# Designing a minibinder against a Herpetosiphon polyketide cyclase/dehydrase

The target is a polyketide cyclase/dehydrase from Herpetosiphon.

Target sequence: MPIGQVAFVNHCDIAAPRELCFRYISDFTHDPEWWLPVTSSQRICGQGLGAIYEQVASVGVLHFSSLIEITAYHPEQSMAFTITSHGVMHCQVQYDFSDHGGITTFTMSSTISFLPMWIRLIAPIFKGLLIQQVTSHFAILKQQIEMLAAVEA

Starting binder sequence: SRRILTALFQAVLAAAILSSSDDDDEVERVIDAQADELYRAVRDAGGDPDDGSPGSRRMRRPLRPLLRRFFRSARDDDEDVPDALLELLEFLLR

Modelled complex:
């Protein structure tokens, strides 16, 4: 593992069809609804593979923007994308969706590369915190999608 | 403590974001806000953010000046950042 890189995997089971989960999660304009630090998310161009989104997120009293680019796109099965936060970090993310009897297992595999040298020295101490924060956001995501599934049923 | 680690992560990210800022007043406001949050996190975890006790004697500096040094080092001089960060970590993890 390169110095300053943190990698981890999260998953959750969502009581909804794989199609609904993919449709909601792959549309990054929904991120502010479940990813709490994200305050806005807009598609800049493209659709599916190669699409670019711009997101604004909060860190304490600061706001900063990031660019998301979809680098792999396999509807209802998987997708990959990058997040670039100028001067701070570059993330590579993979989403995977599997279906077991009407329940979707959603898996997020993340690799975060912090850019400033001085963050790289301490980046590993934040791995557990990052895993926990993603897990807490997944709880909100699950609620949102399961509510949509109940309405569409 | 999880609260201390969360506040530290926010401070680290804020320092990275502000390292290229030209707005000195904004930088000082953010330093103060992040120092206040980390101060509260240390106090709530049962620590003493102003502690100069025998166990911390070699670091004679309260938490707020340590944070200010860290943030200004990140903005002004990358070479000093590892030392400033190490002092901050030693204070927080004792």
């Amino acid at each position: 593992m390169p110095i300053g890189q943190v990698a981890f995997v999260n998953h959750c089971d969502i009581a909804a069809p794989r199609e609904l989960c993919f449709r909601y999660i792959s549309d990054f304009t929904h991120d502010p609804e479940w990813w709490l630090p994200v305050t806005s998310s807009q598609r800049i161009c493209g659709q599916g593979l190669g699409a670019i989104y711009e997101q604004v997120a909060s860190v304490g009293v600061l706001h900063f923007s990031s660019l998301i680019e979809i680098t792999a796109y396999h509807p209802e099965q998987s997708m990959a994308f990058t997040i670039t936060s100028h001067g701070v970090m570059h993330c590579q993310v993979q989403y995977d969706f599997s279906d077991h009897g009407g329940i979707t297992t959603f898996t997020m595999s993340s690799t975060i590369s912090f850019l400033p040298m001085w963050i790289r020295l301490i980046a590993p101490i934040f791995k557990g915190l990052l895993i926990q924060q993603v897990t807490s956001h997944f709880a909100i995501l699950k609620q949102q999608i399961e509510m949509l599934a109940a309405v569409e049923a | 403590s999880r609260r201390i680690l969360t506040a530290l992560f926010q401070a680290v990210l804020a320092a990275a974001i502000l390292s290229s800022s030209d707005d000195d007043d904004e930088v000082e406001r953010v330093i103060d806000a992040q120092a206040d949050e980390l101060y509260r996190a240390v106090r709530d975890a049962g620590g003493d953010p102003d502690d100069g006790s025998p166990g911390s004697r070699r670091m004679r500096r309260p938490l707020r000046p340590l944070l200010r040094r860290f943030f200004r080092s990140a903005r002004d001089d990358d070479e000093d950042v590892p030392d400033a960060l190490l002092e901050l970590l030693e204070f927080l993890l004792r």

All structures and binding outcomes here are computational estimates, and none has been measured.

## Design 1

What happens if the binder's leucine 5 changes to lysine and leucine 13 to methionine?

Result: The design underperforms in silico, so the starting binder remains the running best. In the first helix, Leu5 rests against the target's Ile125, Phe126 and Leu129, which Lys5 only grazes. Met13 keeps target Val59 and adds Val88, Met89 and Phe114, while binder Phe9 loses Phe114. A charge beside a hydrophobic patch may cost more than methionine's reach gains.

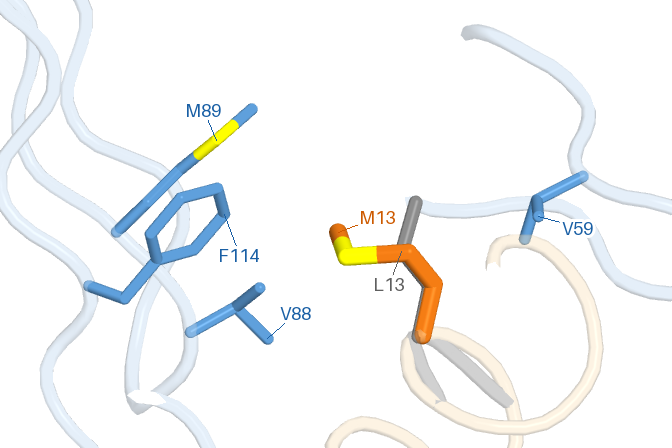
Leucine 13 to methionine with target Val59, Val88, Met89 and Phe114; close-ups show the old side chain in gray, the new one in orange and target residues in blue. In every panel, a dashed line is a polar contact in that particular model; only those that persist from model to model count as bonds in the text.

## Design 2

How does the binder fare on changing leucine 13 to glutamate, isoleucine 17 to leucine, leucine 18 to isoleucine and valine 81 to lysine?

Result: The predicted loss is large, and the changes are dropped. The original residues cover the target's Val59, Leu62, Phe64 and Trp118, but the variant cannot be placed reliably. New charges at 13 and 81, both facing nonpolar side chains, are plausible causes.

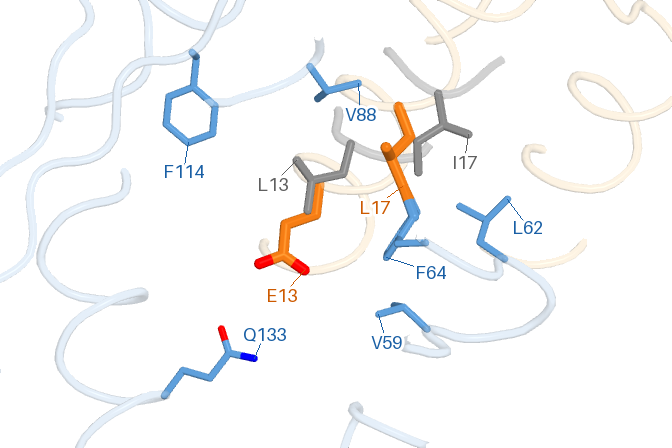
Isoleucine 17 to leucine and leucine 13 to glutamate, with target Val59, Leu62, Phe64 and Val88.

## Design 3

What comes of changing valine 12 to proline, glutamate 26 to isoleucine, phenylalanine 70 to leucine and leucine 85 to methionine?

Result: The calculation strongly disfavors this set, and it is discarded. The binding arrangement becomes uncertain. In the running best, Val12 touches the target's Trp118 and Ile119 from within the first helix. Proline cannot donate a backbone hydrogen bond and may distort that helix, though the other changes could contribute.

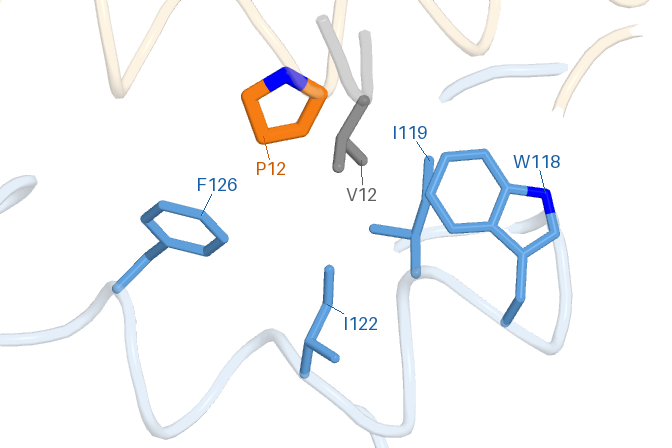
Valine 12 to proline, with target Trp118, Ile119, Ile122 and Phe126.

## Design 4

What is the effect of changing leucine 5 to tyrosine and alanine 16 to lysine?

Result: The pair is predicted to be very harmful and is not kept. Tyr5 only brushes the target's Phe126 and Leu129. Ala16 sits against target Val88 and Trp118, whereas Lys16 meets Val88 and Pro116. Both replacements are larger and more polar, which may suit these hydrophobic sites poorly.

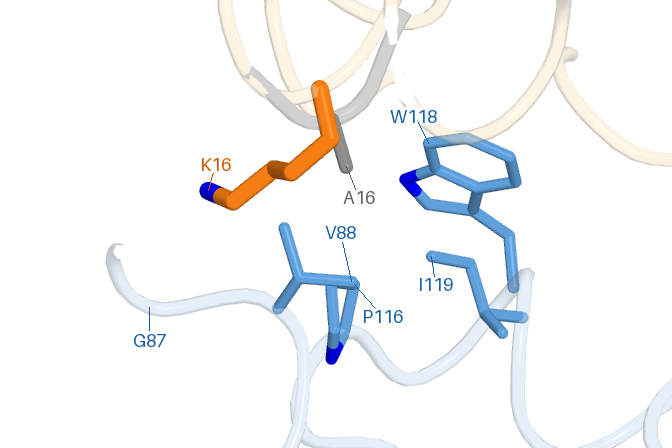
Alanine 16 to lysine, with target Val88, Pro116, Trp118 and Ile119.

## Design 5

How does the binder respond to changing isoleucine 17 to lysine, glutamine 34 to serine, phenylalanine 70 to leucine and valine 81 to alanine?

Result: It outperforms the start in silico and becomes the running best. Lys17 preserves isoleucine's contacts with the target's Leu62 and Phe64 and adds a hydrogen bond to the backbone of His63. Lysine can lay its carbon chain along nonpolar residues while its amine reaches a carbonyl.

The smaller Leu70 and Ala81, in the third and fourth helices, still touch target Trp118, and Ser34 gives up a faint contact. Binder Pro82 gains target Trp118 and Leu121, and Leu13 shifts from Val59 to Phe64. The new hydrogen bond may help, but the four changes cannot be separated.

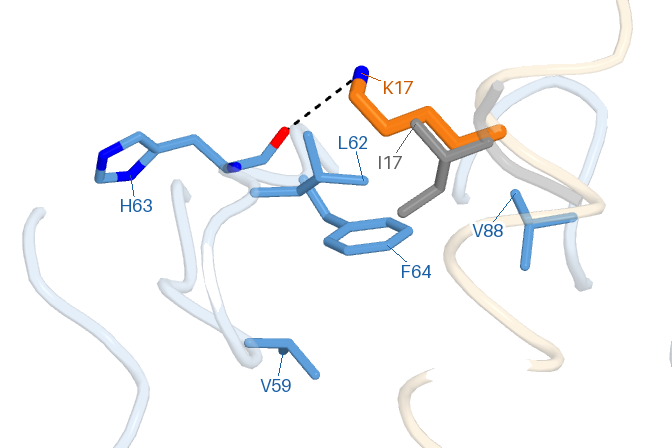
Isoleucine 17 to lysine, with target Leu62, His63 and Phe64.

## Design 6

What follows from changing phenylalanine 9 to leucine, alanine 16 to valine, lysine 17 to leucine and leucine 70 to methionine?

Result: A large predicted loss leaves design 5 as the running best. Phe9 spans the target's Phe114, Phe126, Leu129 and Leu130, but Leu9 reaches only Phe126 and Leu129. Leu17 trades the hydrogen bond to target His63 for one from its own backbone to His86, and Met70 leaves Trp118. Val16 makes firmer contacts than alanine, apparently too little to compensate.

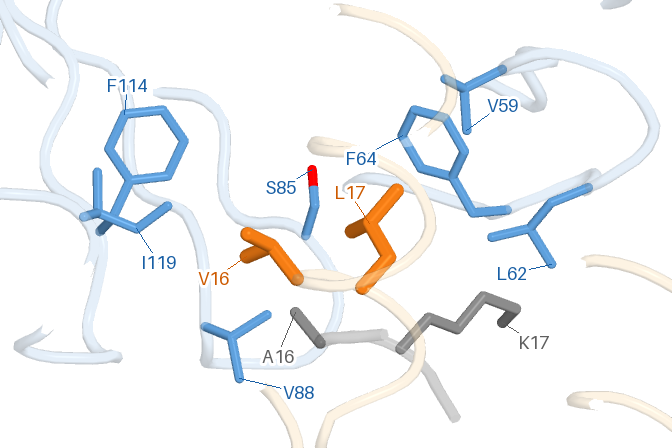
Lysine 17 to leucine and alanine 16 to valine, with target Leu62, Phe64, Val88 and Ile119.

## Design 7

What if leucine 8 changes to methionine, phenylalanine 9 to glutamine, alanine 15 to lysine and leucine 85 to tryptophan?

Result: The design underperforms badly in silico and is set aside. No dependable model of the complex emerges. Glutamine would put a polar amide into the hydrophobic site that Phe9 fills, and Lys15 and Trp85 could crowd the target's Trp118.

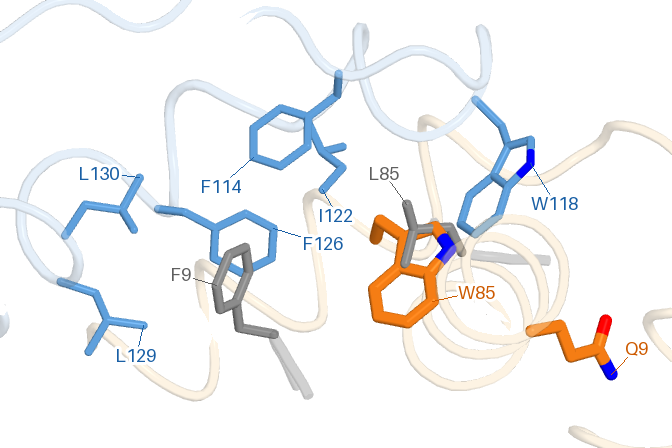
Phenylalanine 9 to glutamine and leucine 85 to tryptophan, overlaid on the earlier design's pose, with target Phe114, Trp118, Ile122 and Phe126.

## Design 8

How does changing phenylalanine 9 to isoleucine and glutamine 10 to phenylalanine turn out?

Result: The pair is heavily disfavored by the calculation and is dropped. The variant's position on the target is uncertain. Isoleucine is hydrophobic but shorter than phenylalanine and branched near the backbone, so it may fill the site poorly. The new ring at 10, where glutamine touches target Val59, could also be responsible.

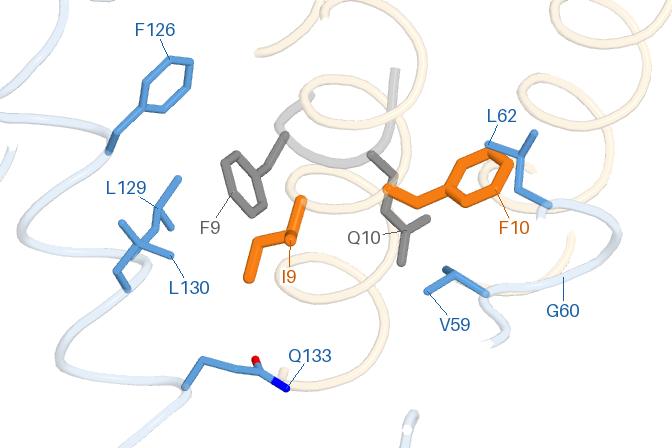
Phenylalanine 9 to isoleucine and glutamine 10 to phenylalanine, with target Val59, Phe126, Leu129 and Leu130.

## Design 9

What does changing leucine 85 to phenylalanine do?

Result: This change alone gives a predicted gain and joins the running best. From the fourth helix, Leu85 touches the target's Trp118 and Ile122. Phe85 lets go of Trp118 but lies along Ile122, Ile125 and Phe126, and binder Val12 also gains Ile122 and Phe126. The broad, flat ring probably covers this hydrophobic helix face more fully.

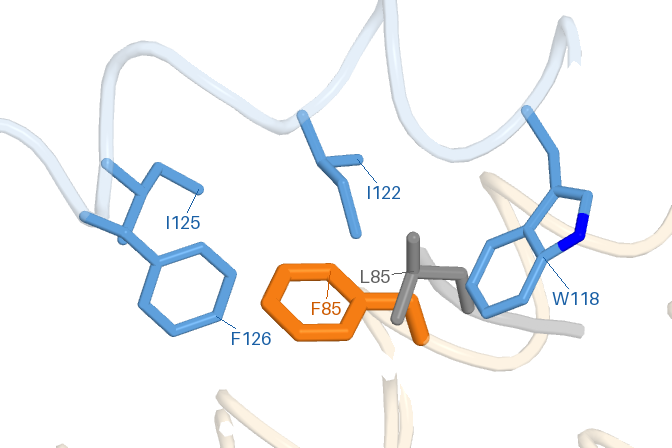
Leucine 85 to phenylalanine, with target Trp118, Ile122, Ile125 and Phe126.

## Design 10

What happens on changing phenylalanine 9 to isoleucine, glutamine 10 to leucine, leucine 18 to asparagine and phenylalanine 85 to leucine?

Result: The set is predicted to be very harmful, so design 9 stays the running best. The complex cannot be modelled with confidence. Both rings that meet the target's Phe126 are gone, and polar asparagine replaces a leucine that rests on target Leu62. Losing this much hydrophobic surface is a likely explanation.

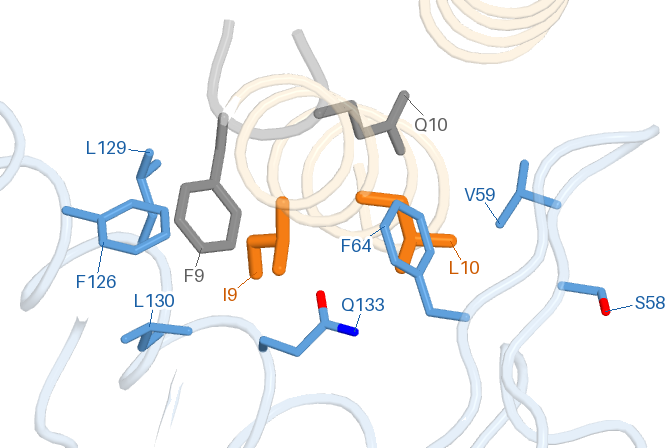
Phenylalanine 9 to isoleucine and glutamine 10 to leucine, with target Val59, Phe126, Leu129 and Leu130.

## Design 11

How does the binder do with changes of arginine 2 to lysine and phenylalanine 9 to valine?

Result: There is a predicted loss, and neither change is kept. Lys2 touches the target's Ser136 and lacks arginine's hydrogen bond to Gln132. Val9 keeps target Phe126 and Leu130 and adds Gln133, but loses Phe114 and Leu129. Other contacts along the first helix also move, suggesting that it sits differently without the ring.

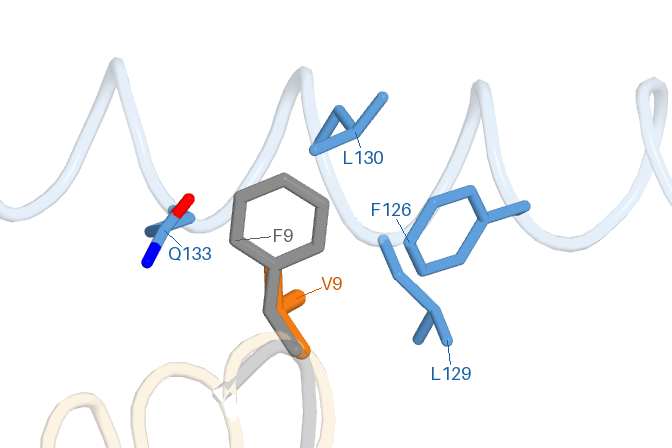
Phenylalanine 9 to valine, with the old binder overlaid on the new pose, beside target Phe126, Leu129, Leu130 and Gln133.

## Design 12

What comes of changing alanine 14 to serine and proline 82 to alanine?

Result: The calculation favors the pair, making this the running best. Ser14, like alanine, only skims the target. Position 82 shifts from the target's Trp118 to Leu121. Binder Leu13 regains target Val59, while Phe85 loses Ile125 and Leu8 loses Phe126. Alanine may let the fourth helix settle differently, but these mixed contacts do not clearly explain the gain.

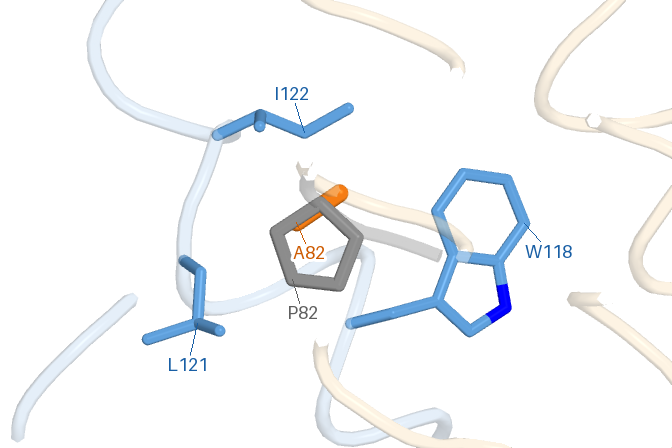
Proline 82 to alanine, with target Trp118, Leu121 and Ile122.

## Design 13

What is the effect of changing glutamine 10 to asparagine and leucine 18 to methionine?

Result: The pair is predicted to be harmless but offers no clear advantage, so it is not adopted. Asn10 still touches the target's Val59, and Met18 still touches Leu62. Each change conserves the side chain's character, amide or hydrophobic, which probably explains the tolerance.

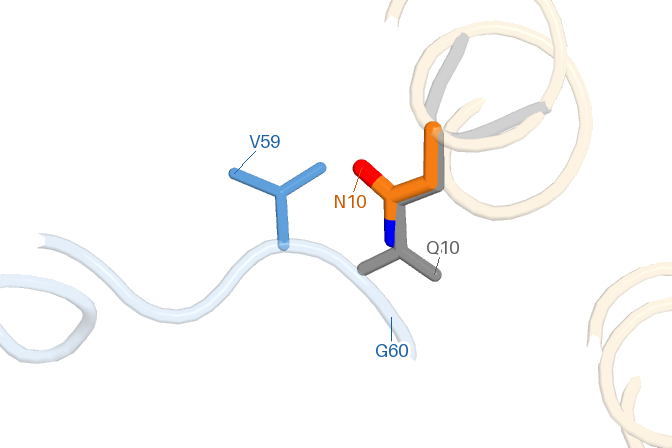
Glutamine 10 to asparagine, with target Val59 and Gly60.

## Design 14

What if arginine 2 changes to isoleucine and leucine 88 to isoleucine?

Result: Performance in silico is about level, and the running best is unchanged. Arg2 now touches the target's Gln132 without a hydrogen bond, and Ile2 keeps that contact while adding Leu129. Binder position 88 stays largely clear of the target in both forms. A charge at position 2 therefore seems dispensable here.

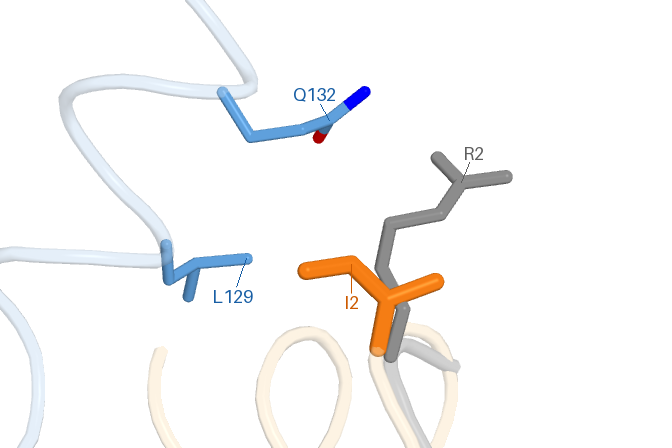
Arginine 2 to isoleucine, with target Leu129 and Gln132.

## Design 15

What follows from changing threonine 6 to leucine, phenylalanine 9 to tryptophan, aspartate 78 to leucine and phenylalanine 85 to tryptophan?

Result: The design underperforms in silico and is not kept. Trp9 retains phenylalanine's partners and adds the target's Ile119, Leu6 settles against Leu129, and Leu78 stays peripheral. Trp85, however, leaves target Ile122 and Phe126 for Trp118, which binder Leu70 no longer reaches. The larger rings may disturb the fit despite the added contacts.

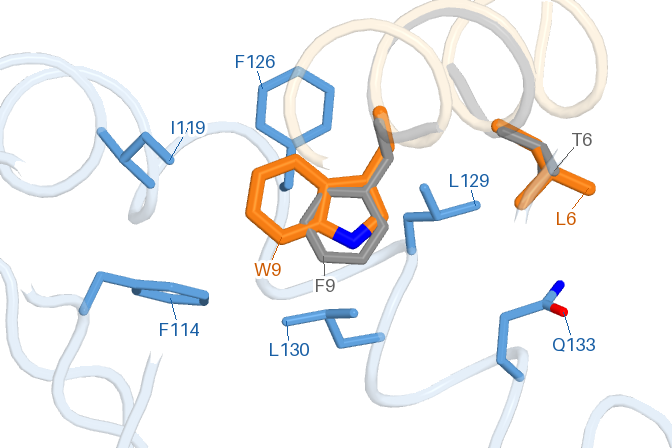
Phenylalanine 9 to tryptophan and threonine 6 to leucine, with target Phe114, Ile119, Phe126 and Leu129.

## Design 16

What does changing leucine 5 to methionine do?

Result: On its own it causes a large predicted loss and is discarded. Leu5 by now only grazes the target's Ile125, Phe126 and Leu129, whereas Met5 presses on Leu129. Binder Thr6 gains a hydrogen bond to target Gln133, but Phe9 loses Phe114, Val12 loses Trp118, and Lys17 loses its hydrogen bond to His63. The longer side chain may shift the whole first helix.

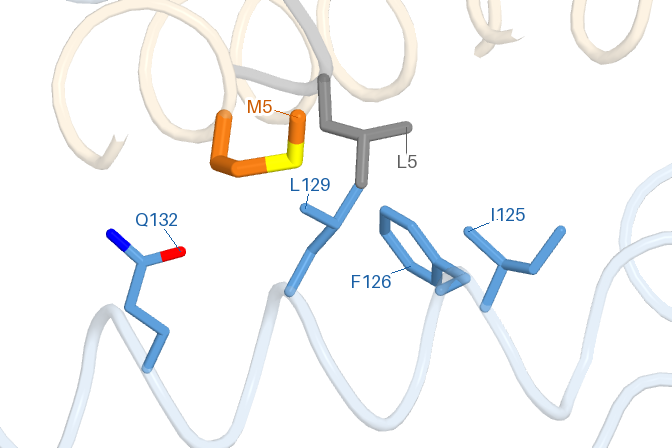
Leucine 5 to methionine, with target Ile125, Phe126, Leu129 and Gln132.

## Design 17

How does changing glutamate 37 to aspartate turn out?

Result: The calculation is essentially indifferent, and the running best keeps glutamate. This second-helix position makes no lasting contact with the target in either form. Shortening it while retaining its charge would be expected to matter little.

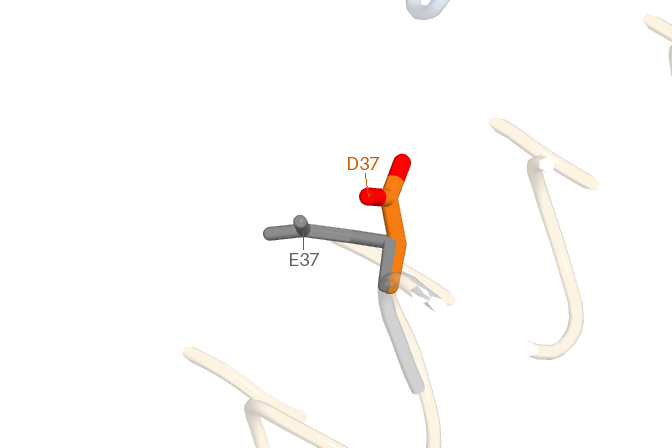
Glutamate 37 to aspartate, with no target residue close enough to draw.

## Design 18

What happens on changing leucine 5 to valine, phenylalanine 9 to histidine, alanine 74 to isoleucine and alanine 82 to isoleucine?

Result: The calculation strongly disfavors the set, and it is dropped. The variant has no reliable placement. Histidine is smaller and more polar than Phe9, and the isoleucines may crowd the target's Trp118 and Leu121, which the alanines already touch. No single cause can be picked out.

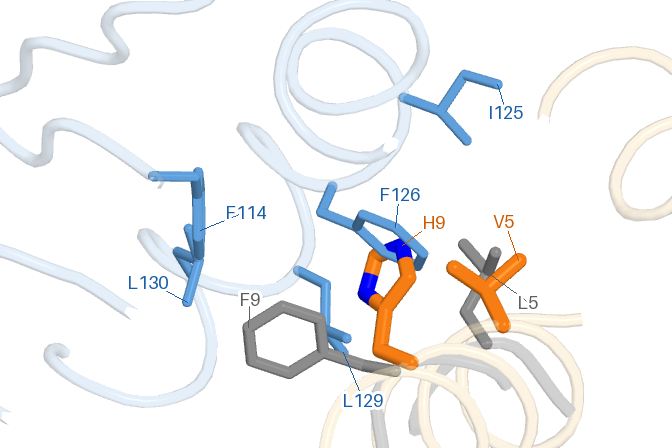
Phenylalanine 9 to histidine and leucine 5 to valine, overlaid on the earlier design's pose, with target Phe114, Ile125, Phe126 and Leu129.

## What does this target want from a binder?

Design 12 is the overall best. It combines the changes from designs 5, 9 and 12, far outperforms the start in silico, and has a confidently predicted interface.

Final binder sequence: SRRILTALFQAVLSAAKLSSSDDDDEVERVIDASADELYRAVRDAGGDPDDGSPGSRRMRRPLRPLLRRLFRSARDDDEDAADAFLELLEFLLR

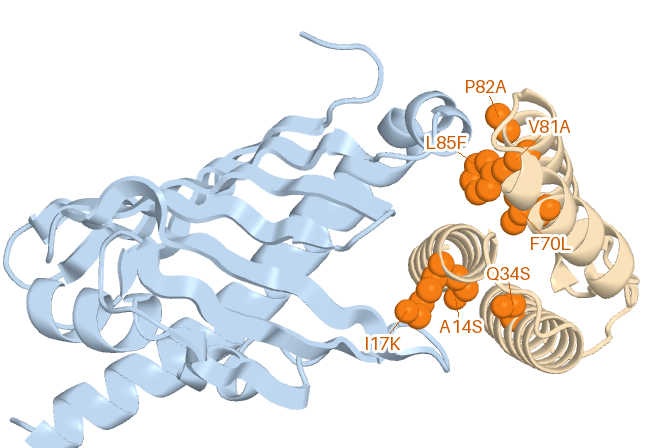
The final complex, with the target in pale blue, the binder in pale orange and side chains that differ from the start as orange spheres.

The predictions favor close hydrophobic cover of the target's helical surface. Binder Phe9 sits among target Phe114, Phe126, Leu129 and Leu130, and every design replacing it fares worse, though always alongside other changes. Phenylalanine at binder position 85, against target Ile122 and Phe126, is the one gain traced to a single change.

Target Trp118 is surrounded by the binder's modestly sized Val12, Ala15, Leu70, Ala74 and Ala81, with Asp77 hydrogen bonding to the backbone of target Met117 and Trp118. On the target's strands, binder Leu13, Leu18, Val30 and Ala33 cover Val59, Val61, Leu62 and Phe64. Lys17 supplies both nonpolar contact and a hydrogen bond to the target's His63 backbone.

The predictions also favor keeping leucine at binder position 5, where even methionine is costly. They lean against proline within the first helix, tryptophan at 85, and charges at 13, 15 or 16, although that evidence comes from combined changes. Positions 2, 37 and 88 appear more forgiving, as do 10 and 18 when their chemistry is conserved.